User: The target is 7,8-dihydroneopterin aldolase from a Clostridiales bacterium: MDKIVLKNMRFRSFSGVLSEEKAEGQNFVVTLTLELKEIPGCRTDKLSDTVDYGKVFAMTKEYVEHTSCDLIEYMAENIIIRIMRCFSLVERITCEIQKPTAPIDGDFDYMSVIIGRTRQELEPVL

The starting nanobody, numbered sequentially, is: EVQLVESGGGLVQAGGSLRLSCVASGITLKNDSLAWYRQPPGNERDWVATIEGKVAVEADSVKGRFTVSRDNAKNTLYLQMNSLEPEDTATYYCWDLDKRIWGQGTLVTVSS

Backbone model:
Amino acid sequence: MDKIVLKNMRFRSFSGVLSEEKAEGQNFVVTLTLELKEIPGCRTDKLSDTVDYGKVFAMTKEYVEHTSCDLIEYMAENIIIRIMRCFSLVERITCEIQKPTAPIDGDFDYMSVIIGRTRQELEPVL
Amino acid sequence: EVQLVESGGGLVQAGGSLRLSCVASGITLKNDSLAWYRQPPGNERDWVATIEGKVAVEADSVKGRFTVSRDNAKNTLYLQMNSLEPEDTATYYCWDLDKRIWGQGTLVTVSS
Repeated sequence: MDKIVLKNMRFRSFSGVLSEEKAEGQNFVVTLTLELKEIPGCRTDKLSDTVDYGKVFAMTKEYVEHTSCDLIEYMAENIIIRIMRCFSLVERITCEIQKPTAPIDGDFDYMSVIIGRTRQELEPVL
Repeated sequence: EVQLVESGGGLVQAGGSLRLSCVASGITLKNDSLAWYRQPPGNERDWVATIEGKVAVEADSVKGRFTVSRDNAKNTLYLQMNSLEPEDTATYYCWDLDKRIWGQGTLVTVSS
């Protein structure tokens, strides 16, 4: 399958379990990998014949910046669902959300989740 | 009572325009994924457009002619239909994808 990648999109969100996270917010780094059986725009050179990654970026930004959820797993699942609803050419999405300032005592670069879903797995909620 | 109510349908000549409205009561549409579907006479319901936040995606058959939008303050989903063709004749339904609620439908008839 062909892939469209939105790599390391940076957004501020008031999501997290702790009250400080919800009050102060923090930065999240989101990577989306969209898998398509084919991209007709490869042959037609028309924006209408591909997944417009500008719209995907805008949708992700709007959701992440306006949500206040507890878990980044939940955030990733919802990003995937919302994109699947709008772009029928997409067969599978992998979403990584990194939390570089996770409130955990220790030395690390970031904590992250990686969630992958197919269109078939999500059918009941699409 | 929770319901979605479409309005704005009617008879229009080919090439004309209509604006459909879908007003929600008993629920809020804010943050919901919302869509328009249509059911041509004797056929299945077909997807027309979806709006997620302010980002809209339209079916290829209506792209460039139809525009979906929302006004959260009025709890209303809109469909602006331009350059109407006889093939657009259908009952149009609004659909809340998150709450899984259909509207009652509004009939659009496009005469040649």

Expert: All structures and changes in binding described here are computed, with none measured.

User: The binder's E52, in CDR2, forms a salt bridge with target R82, and its L97, in CDR3, rests against target R85. What does E52D+L97I do?

Expert: Predicted affinity falls sharply, and no reliable binding pose emerges. Aspartate may be too short to reach R82, or isoleucine's branching may fit poorly, but the effects cannot be separated.

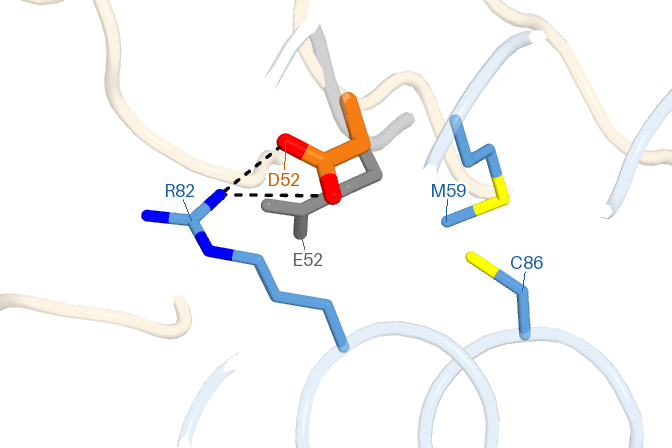
E52D near target M59, R82 and C86, with the old side chain gray, the new one orange and target residues blue. Only one of the repeated predictions is pictured each time, with dashes for its possible hydrogen bonds; a bond that most other predictions lack is treated as absent in the text.

User: What about V55E? This CDR2 valine sits against target A58.

Expert: The mutant is expected to be a much weaker binder, with no dependable pose. A charge is probably costly against the methyl group of a helical alanine.

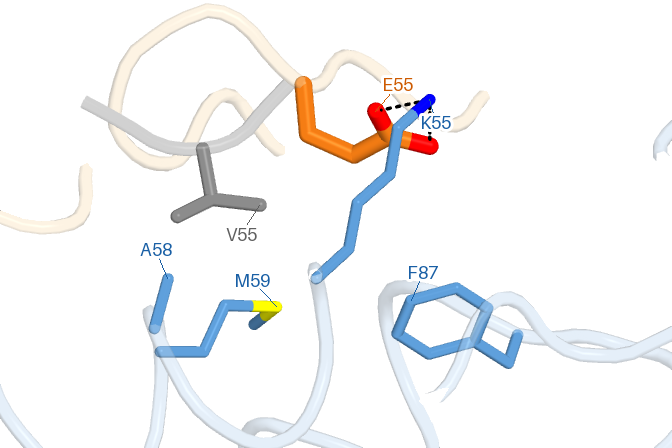
V55E with target K55, A58, M59 and F87.

User: R100, in CDR3, only grazes target P124 and V125. How does R100F fare?

Expert: It is predicted to be harmless, so the parent sequence stays. The phenylalanine finds no lasting contact, and the arginine seems to contribute little in this design.

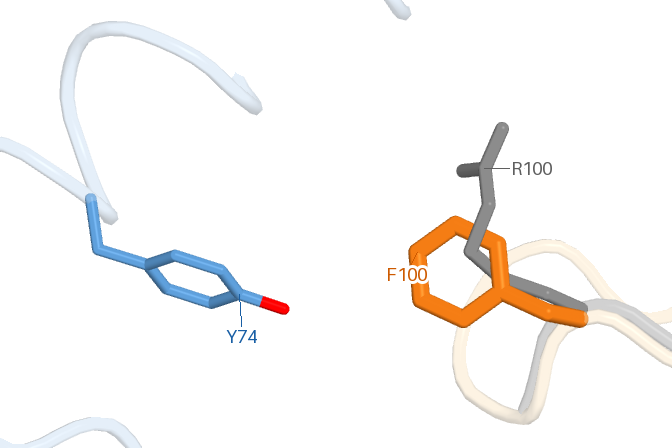
R100F near target Y74, with the old binder overlaid on the new pose.

User: And R100Q, at that same lightly touching arginine?

Expert: Predicted affinity is again about level. Glutamine has no persistent partner either, consistent with a position at the rim of the interface.

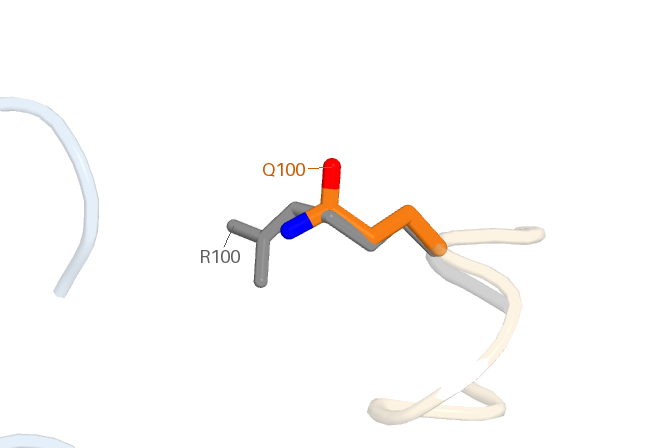
R100Q, with the old binder overlaid on the new pose and no target residue close enough to draw.

User: G53E+R100T changes that arginine along with a CDR2 glycine that brushes target E62. What happens?

Expert: The pair is computed to be highly unfavorable, and the binder's placement becomes uncertain. Repulsion between the new glutamate and E62 is plausible, though neither substitution is tested alone.

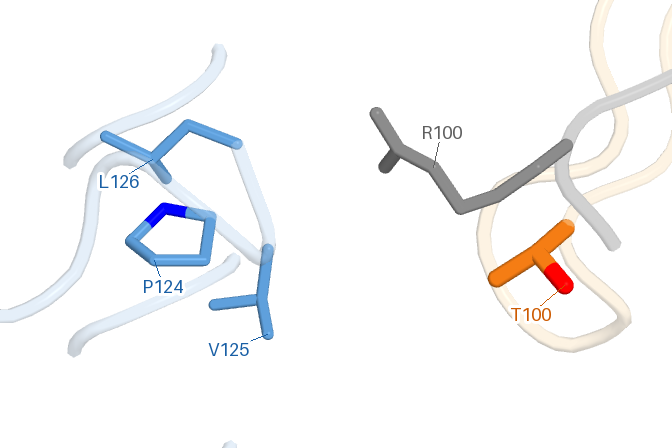
R100T with target P124, V125 and L126.

User: S33, in CDR1, makes marginal contact with target R82. What comes of S33T?

Expert: It underperforms badly in silico, yielding no trustworthy pose. So faint a contact does not explain this, although there may be no room for the added methyl group.

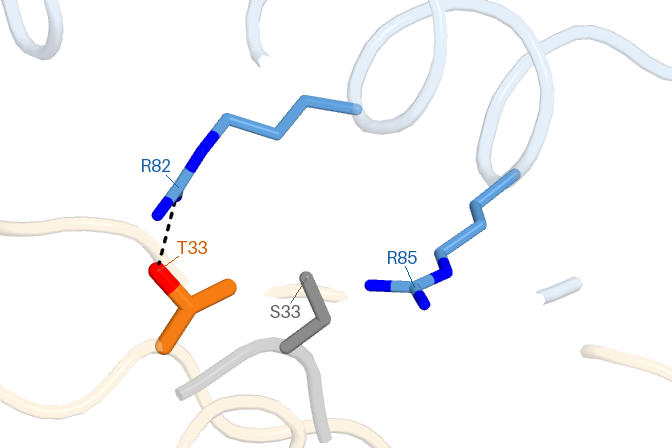
S33T with target R82 and R85.

User: What if the binder's V55, against target A58, is changed by V55W?

Expert: Predicted affinity drops steeply, and the complex is poorly defined. With both glutamate and tryptophan disfavored, this spot appears to need a compact nonpolar side chain.

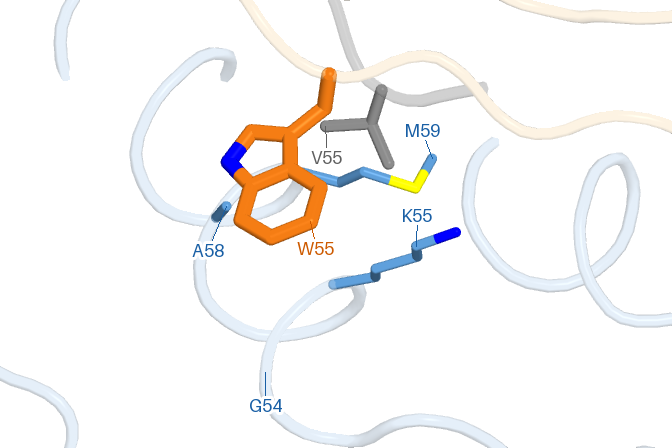
V55W with target G54, K55, A58 and M59.

User: E52L+K54S replaces the glutamate paired with target R82 and a CDR2 lysine just touching target E62. How does it compare?

Expert: It is predicted to be very harmful, with no convincing pose. Both substitutions remove a charge that complements the target, which may matter, but their shares are unknown.

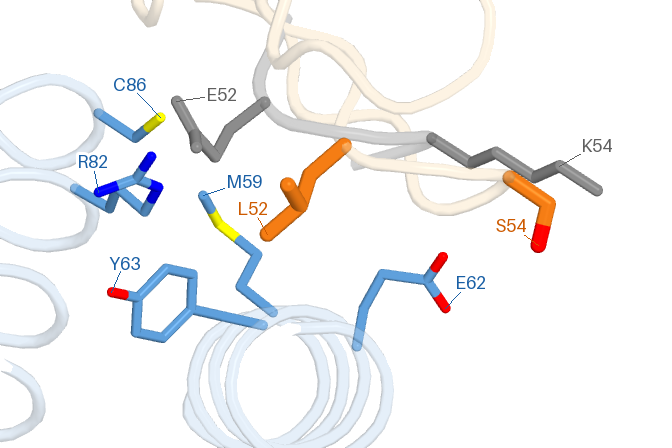
E52L+K54S with target M59, E62, Y63, R82 and C86.

User: V57, in CDR2, nestles against target C86 and F87. What is the effect of V57W?

Expert: A far weaker binder is expected, and it cannot be placed reliably. The indole ring is probably too large for the nonpolar patch that valine occupies.

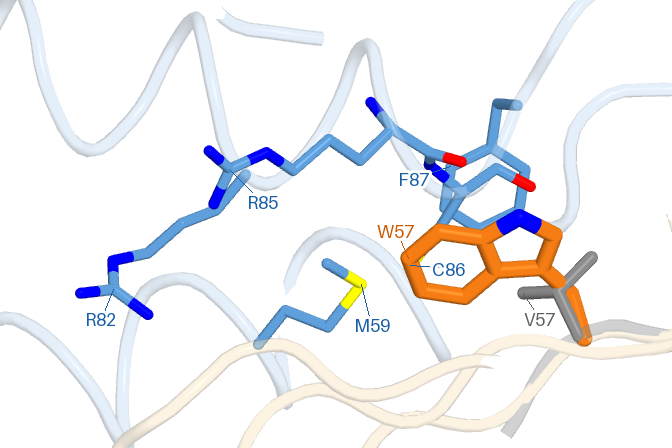
V57W overlaid on the earlier design's pose, with target M59, R82, R85, C86 and F87.

User: How about G53L+L97F? The binder's G53 skims target E62, and its L97 lies against target R85.

Expert: Predicted affinity rises, and this mutant becomes the parent sequence. L53 lies against target E62 and Y63, F97 keeps R85 while reaching target L126, and binder K54 settles against E62. Both larger side chains likely bury more surface, though neither can be credited alone.

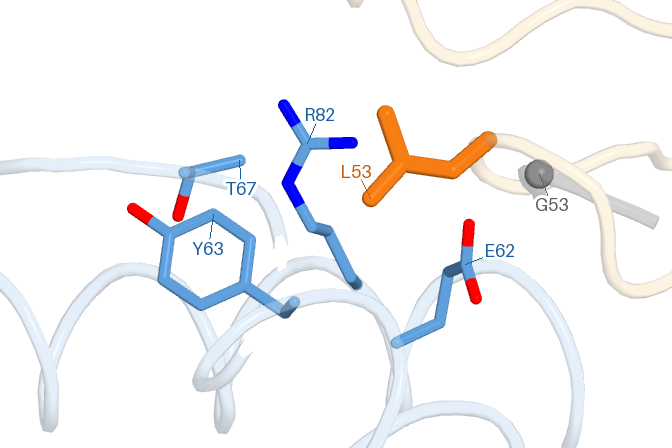
G53L with target E62, Y63, T67 and R82.

User: The CDR2 residue A56 has a backbone hydrogen bond to target K55. What does A56S change?

Expert: It is predicted to be helpful and is carried forward, so the parent sequence now holds G53L+A56S+L97F. Serine keeps the same backbone bond and adds no contact of its own, leaving the gain unexplained.

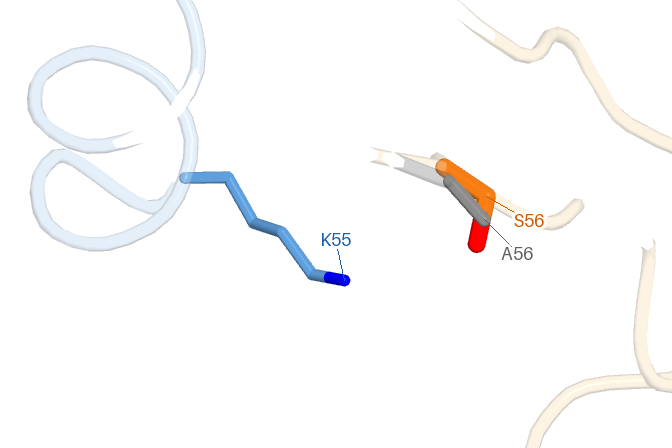
A56S with target K55.

User: In this parent sequence, R100 hydrogen-bonds to the backbone of target P124. What does R100L do?

Expert: It is computed to be strongly unfavorable. Leucine holds no stable contact, and CDR1 suffers too: N31 loses its backbone hydrogen bond to target R82, and S33 its hydrogen bond and packing with target R85. The arginine was replaceable when it merely grazed the target, but its hydrogen bond may now help steady the pose.

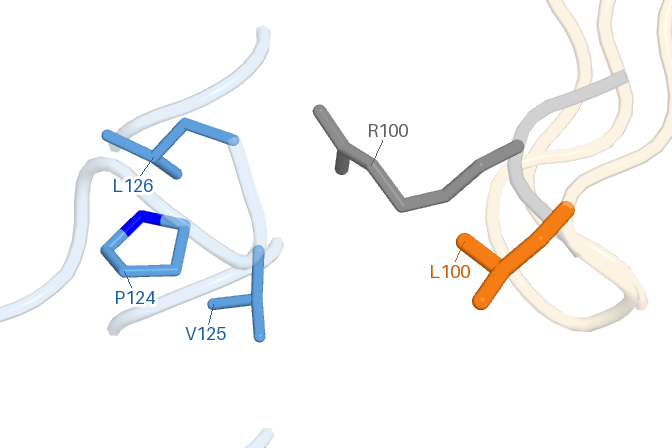
R100L with target P124, V125 and L126.

User: Binder S33 bonds to and leans on target R85, while binder L53 contacts target E62, Y63 and T67. What about S33P+L53A?

Expert: Predicted affinity falls a long way, and no clear pose remains. Proline lacks serine's hydroxyl and constrains the backbone, while alanine gives up most of leucine's surface. Either could be responsible.

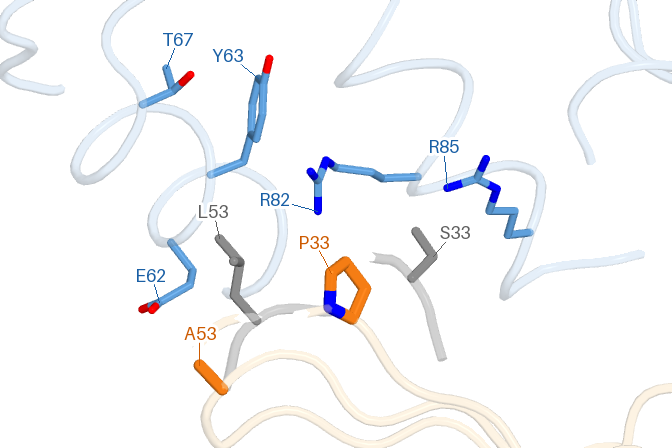
S33P+L53A with target E62, Y63, T67, R82 and R85.

User: L53G+F97L restores the starting residues where leucine meets target E62, Y63 and T67 and phenylalanine meets target R85 and L126. How does it do?

Expert: It greatly underperforms the parent sequence in silico. G53 hardly reaches E62, and L97 touches R85, with a backbone hydrogen bond, but misses L126. Binder K54 also leaves E62, and binder V57 leaves target K55. The larger pair seems to matter even with S56 present.

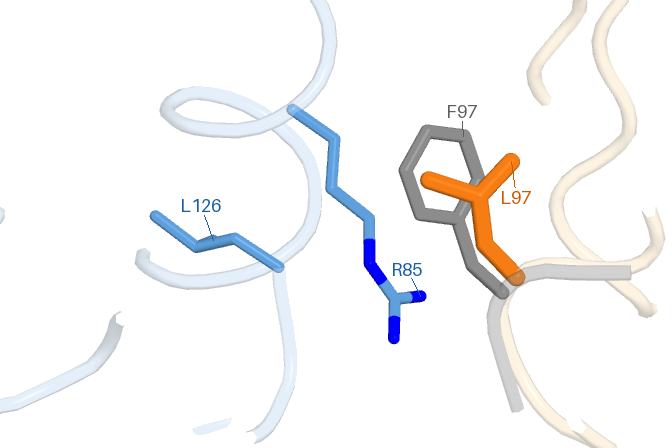
F97L with target R85 and L126.

User: V57 now touches target K55, C86 and F87, and D98, in CDR3, forms a salt bridge with target R85. What is the outcome of V57S+D98E?

Expert: The mutant is expected to be a weaker binder. S57 stays against C86 and hydrogen-bonds to its backbone, but loses K55 and F87. E98 pairs with target R82 as well as R85, and binder E58 pairs with K55, while binder E52 loses target M59. The added polar contacts may not repay the lost nonpolar packing.

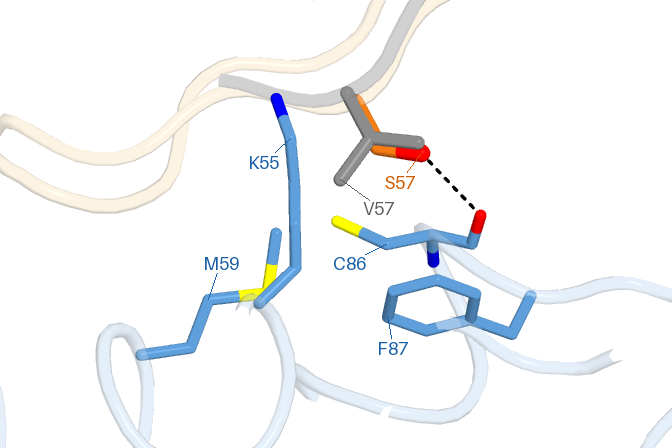
V57S with target K55, M59, C86 and F87.

User: And V57F+R100Y, changing that same valine and the arginine bonded to target P124?

Expert: Together they are predicted to be severely harmful. F57 keeps valine's partners and adds target M59, while Y100 trades the hydrogen bond for contact with target V125. Elsewhere, binder S33, T50 and F97 lose their packing with target R85, C86 and L126, respectively. The ring at 57 may push the binder out of position, but losing R100 could suffice.

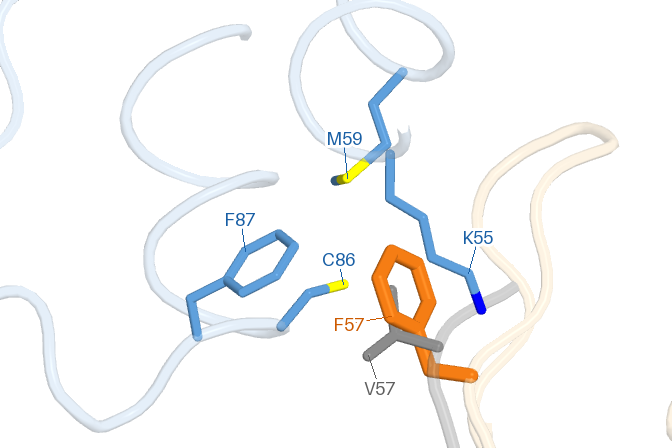
V57F with target K55, M59, C86 and F87.

User: Binder E52 contacts target M59 and C86 besides its salt bridge with R82, and binder F97 covers target R85 and L126. What does E52Y+F97Y give?

Expert: Predicted affinity is essentially unchanged, and the parent sequence is kept. Y52 lies against target M59, E62, Y63 and R82 and hydrogen-bonds to T67, while Y97 keeps phenylalanine's partners. Binder L53 swaps Y63 for target H66, K54 gains a backbone hydrogen bond to E62, and D98 a salt bridge with R82. In CDR1, N31 loses its bond to R82 and S33 its packing with R85. Gains and losses appear to cancel, so the E52 salt bridge is replaceable in this setting.

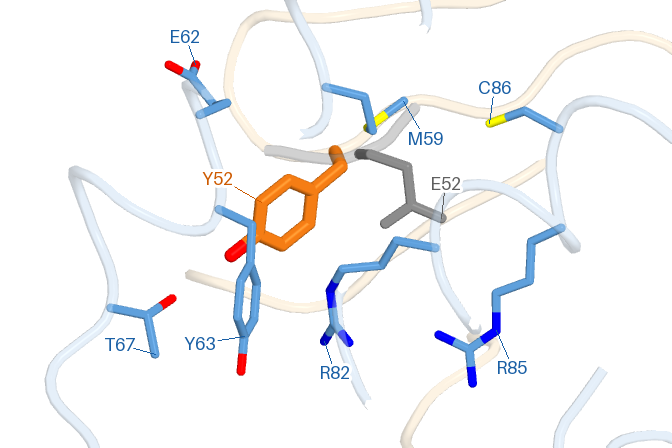
E52Y with target M59, E62, Y63, T67, R82, R85 and C86.

User: S33N+D98M alters the serine hydrogen-bonded to target R85 and the aspartate paired with it. What follows?

Expert: The combination is computed to be very unfavorable, leaving no credible pose. Methionine cannot form the salt bridge, and asparagine may crowd the serine's place, so the hold on R85 is probably weakened from both sides.

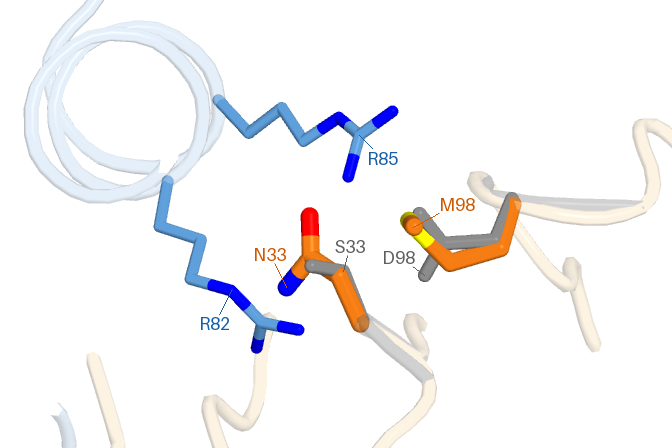
S33N+D98M overlaid on the earlier design's pose, with target R82 and R85.

User: T50, in CDR2, rests against target C86, and R100 bonds to target P124. How does T50L+R100L fare?

Expert: Predicted affinity plunges, and the binding arrangement is unresolved. R100L alone already causes a large predicted loss, so this says little about T50L.

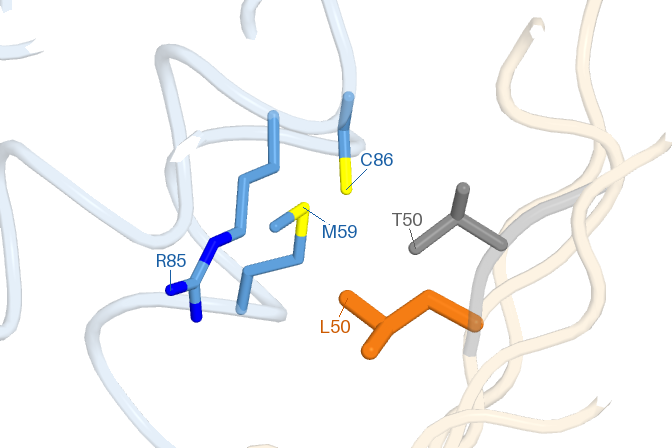
T50L with target M59, R85 and C86.

User: Which design is best overall, and what does this target want from a binder?

Expert: The best carries G53L+A56S+L97F. It has a confidently modelled interface and is expected to bind far more strongly than the starting nanobody.

Its sequence is: EVQLVESGGGLVQAGGSLRLSCVASGITLKNDSLAWYRQPPGNERDWVATIELKVSVEADSVKGRFTVSRDNAKNTLYLQMNSLEPEDTATYYCWDFDKRIWGQGTLVTVSS

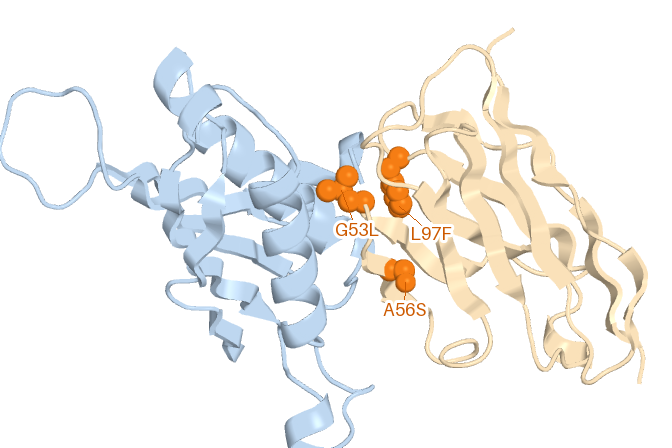
The whole final complex, with the target pale blue, the binder pale orange and side chains that differ from the start as orange spheres.

The predictions favor a CDR2 fitted closely to the target's helices. Binder position 53 suits leucine, against target E62, Y63 and T67, with binder K54 beside E62. Compact valines suit 55, against target A58, M59 and E62, and 57, against target K55, C86 and F87. Serine is preferred to alanine at 56, and T50 sits against C86. At 52, glutamate pairs with target R82, though tyrosine does about as well when accompanied by F97Y.

Around target R85, the predictions favor a small serine at binder position 33, an acidic residue at 98 and an aromatic ring at 97 that extends to target L126. In the best design, arginine at 100 is worth keeping for its bond to the backbone of target P124.

They disfavor glutamate at 55, tryptophan at 55 or 57, threonine at 33, leucine at 100, and shrinking 53 and 97 together. Additional salt bridges or hydrogen bonds do not by themselves raise predicted affinity, and appear a poor trade for close nonpolar packing.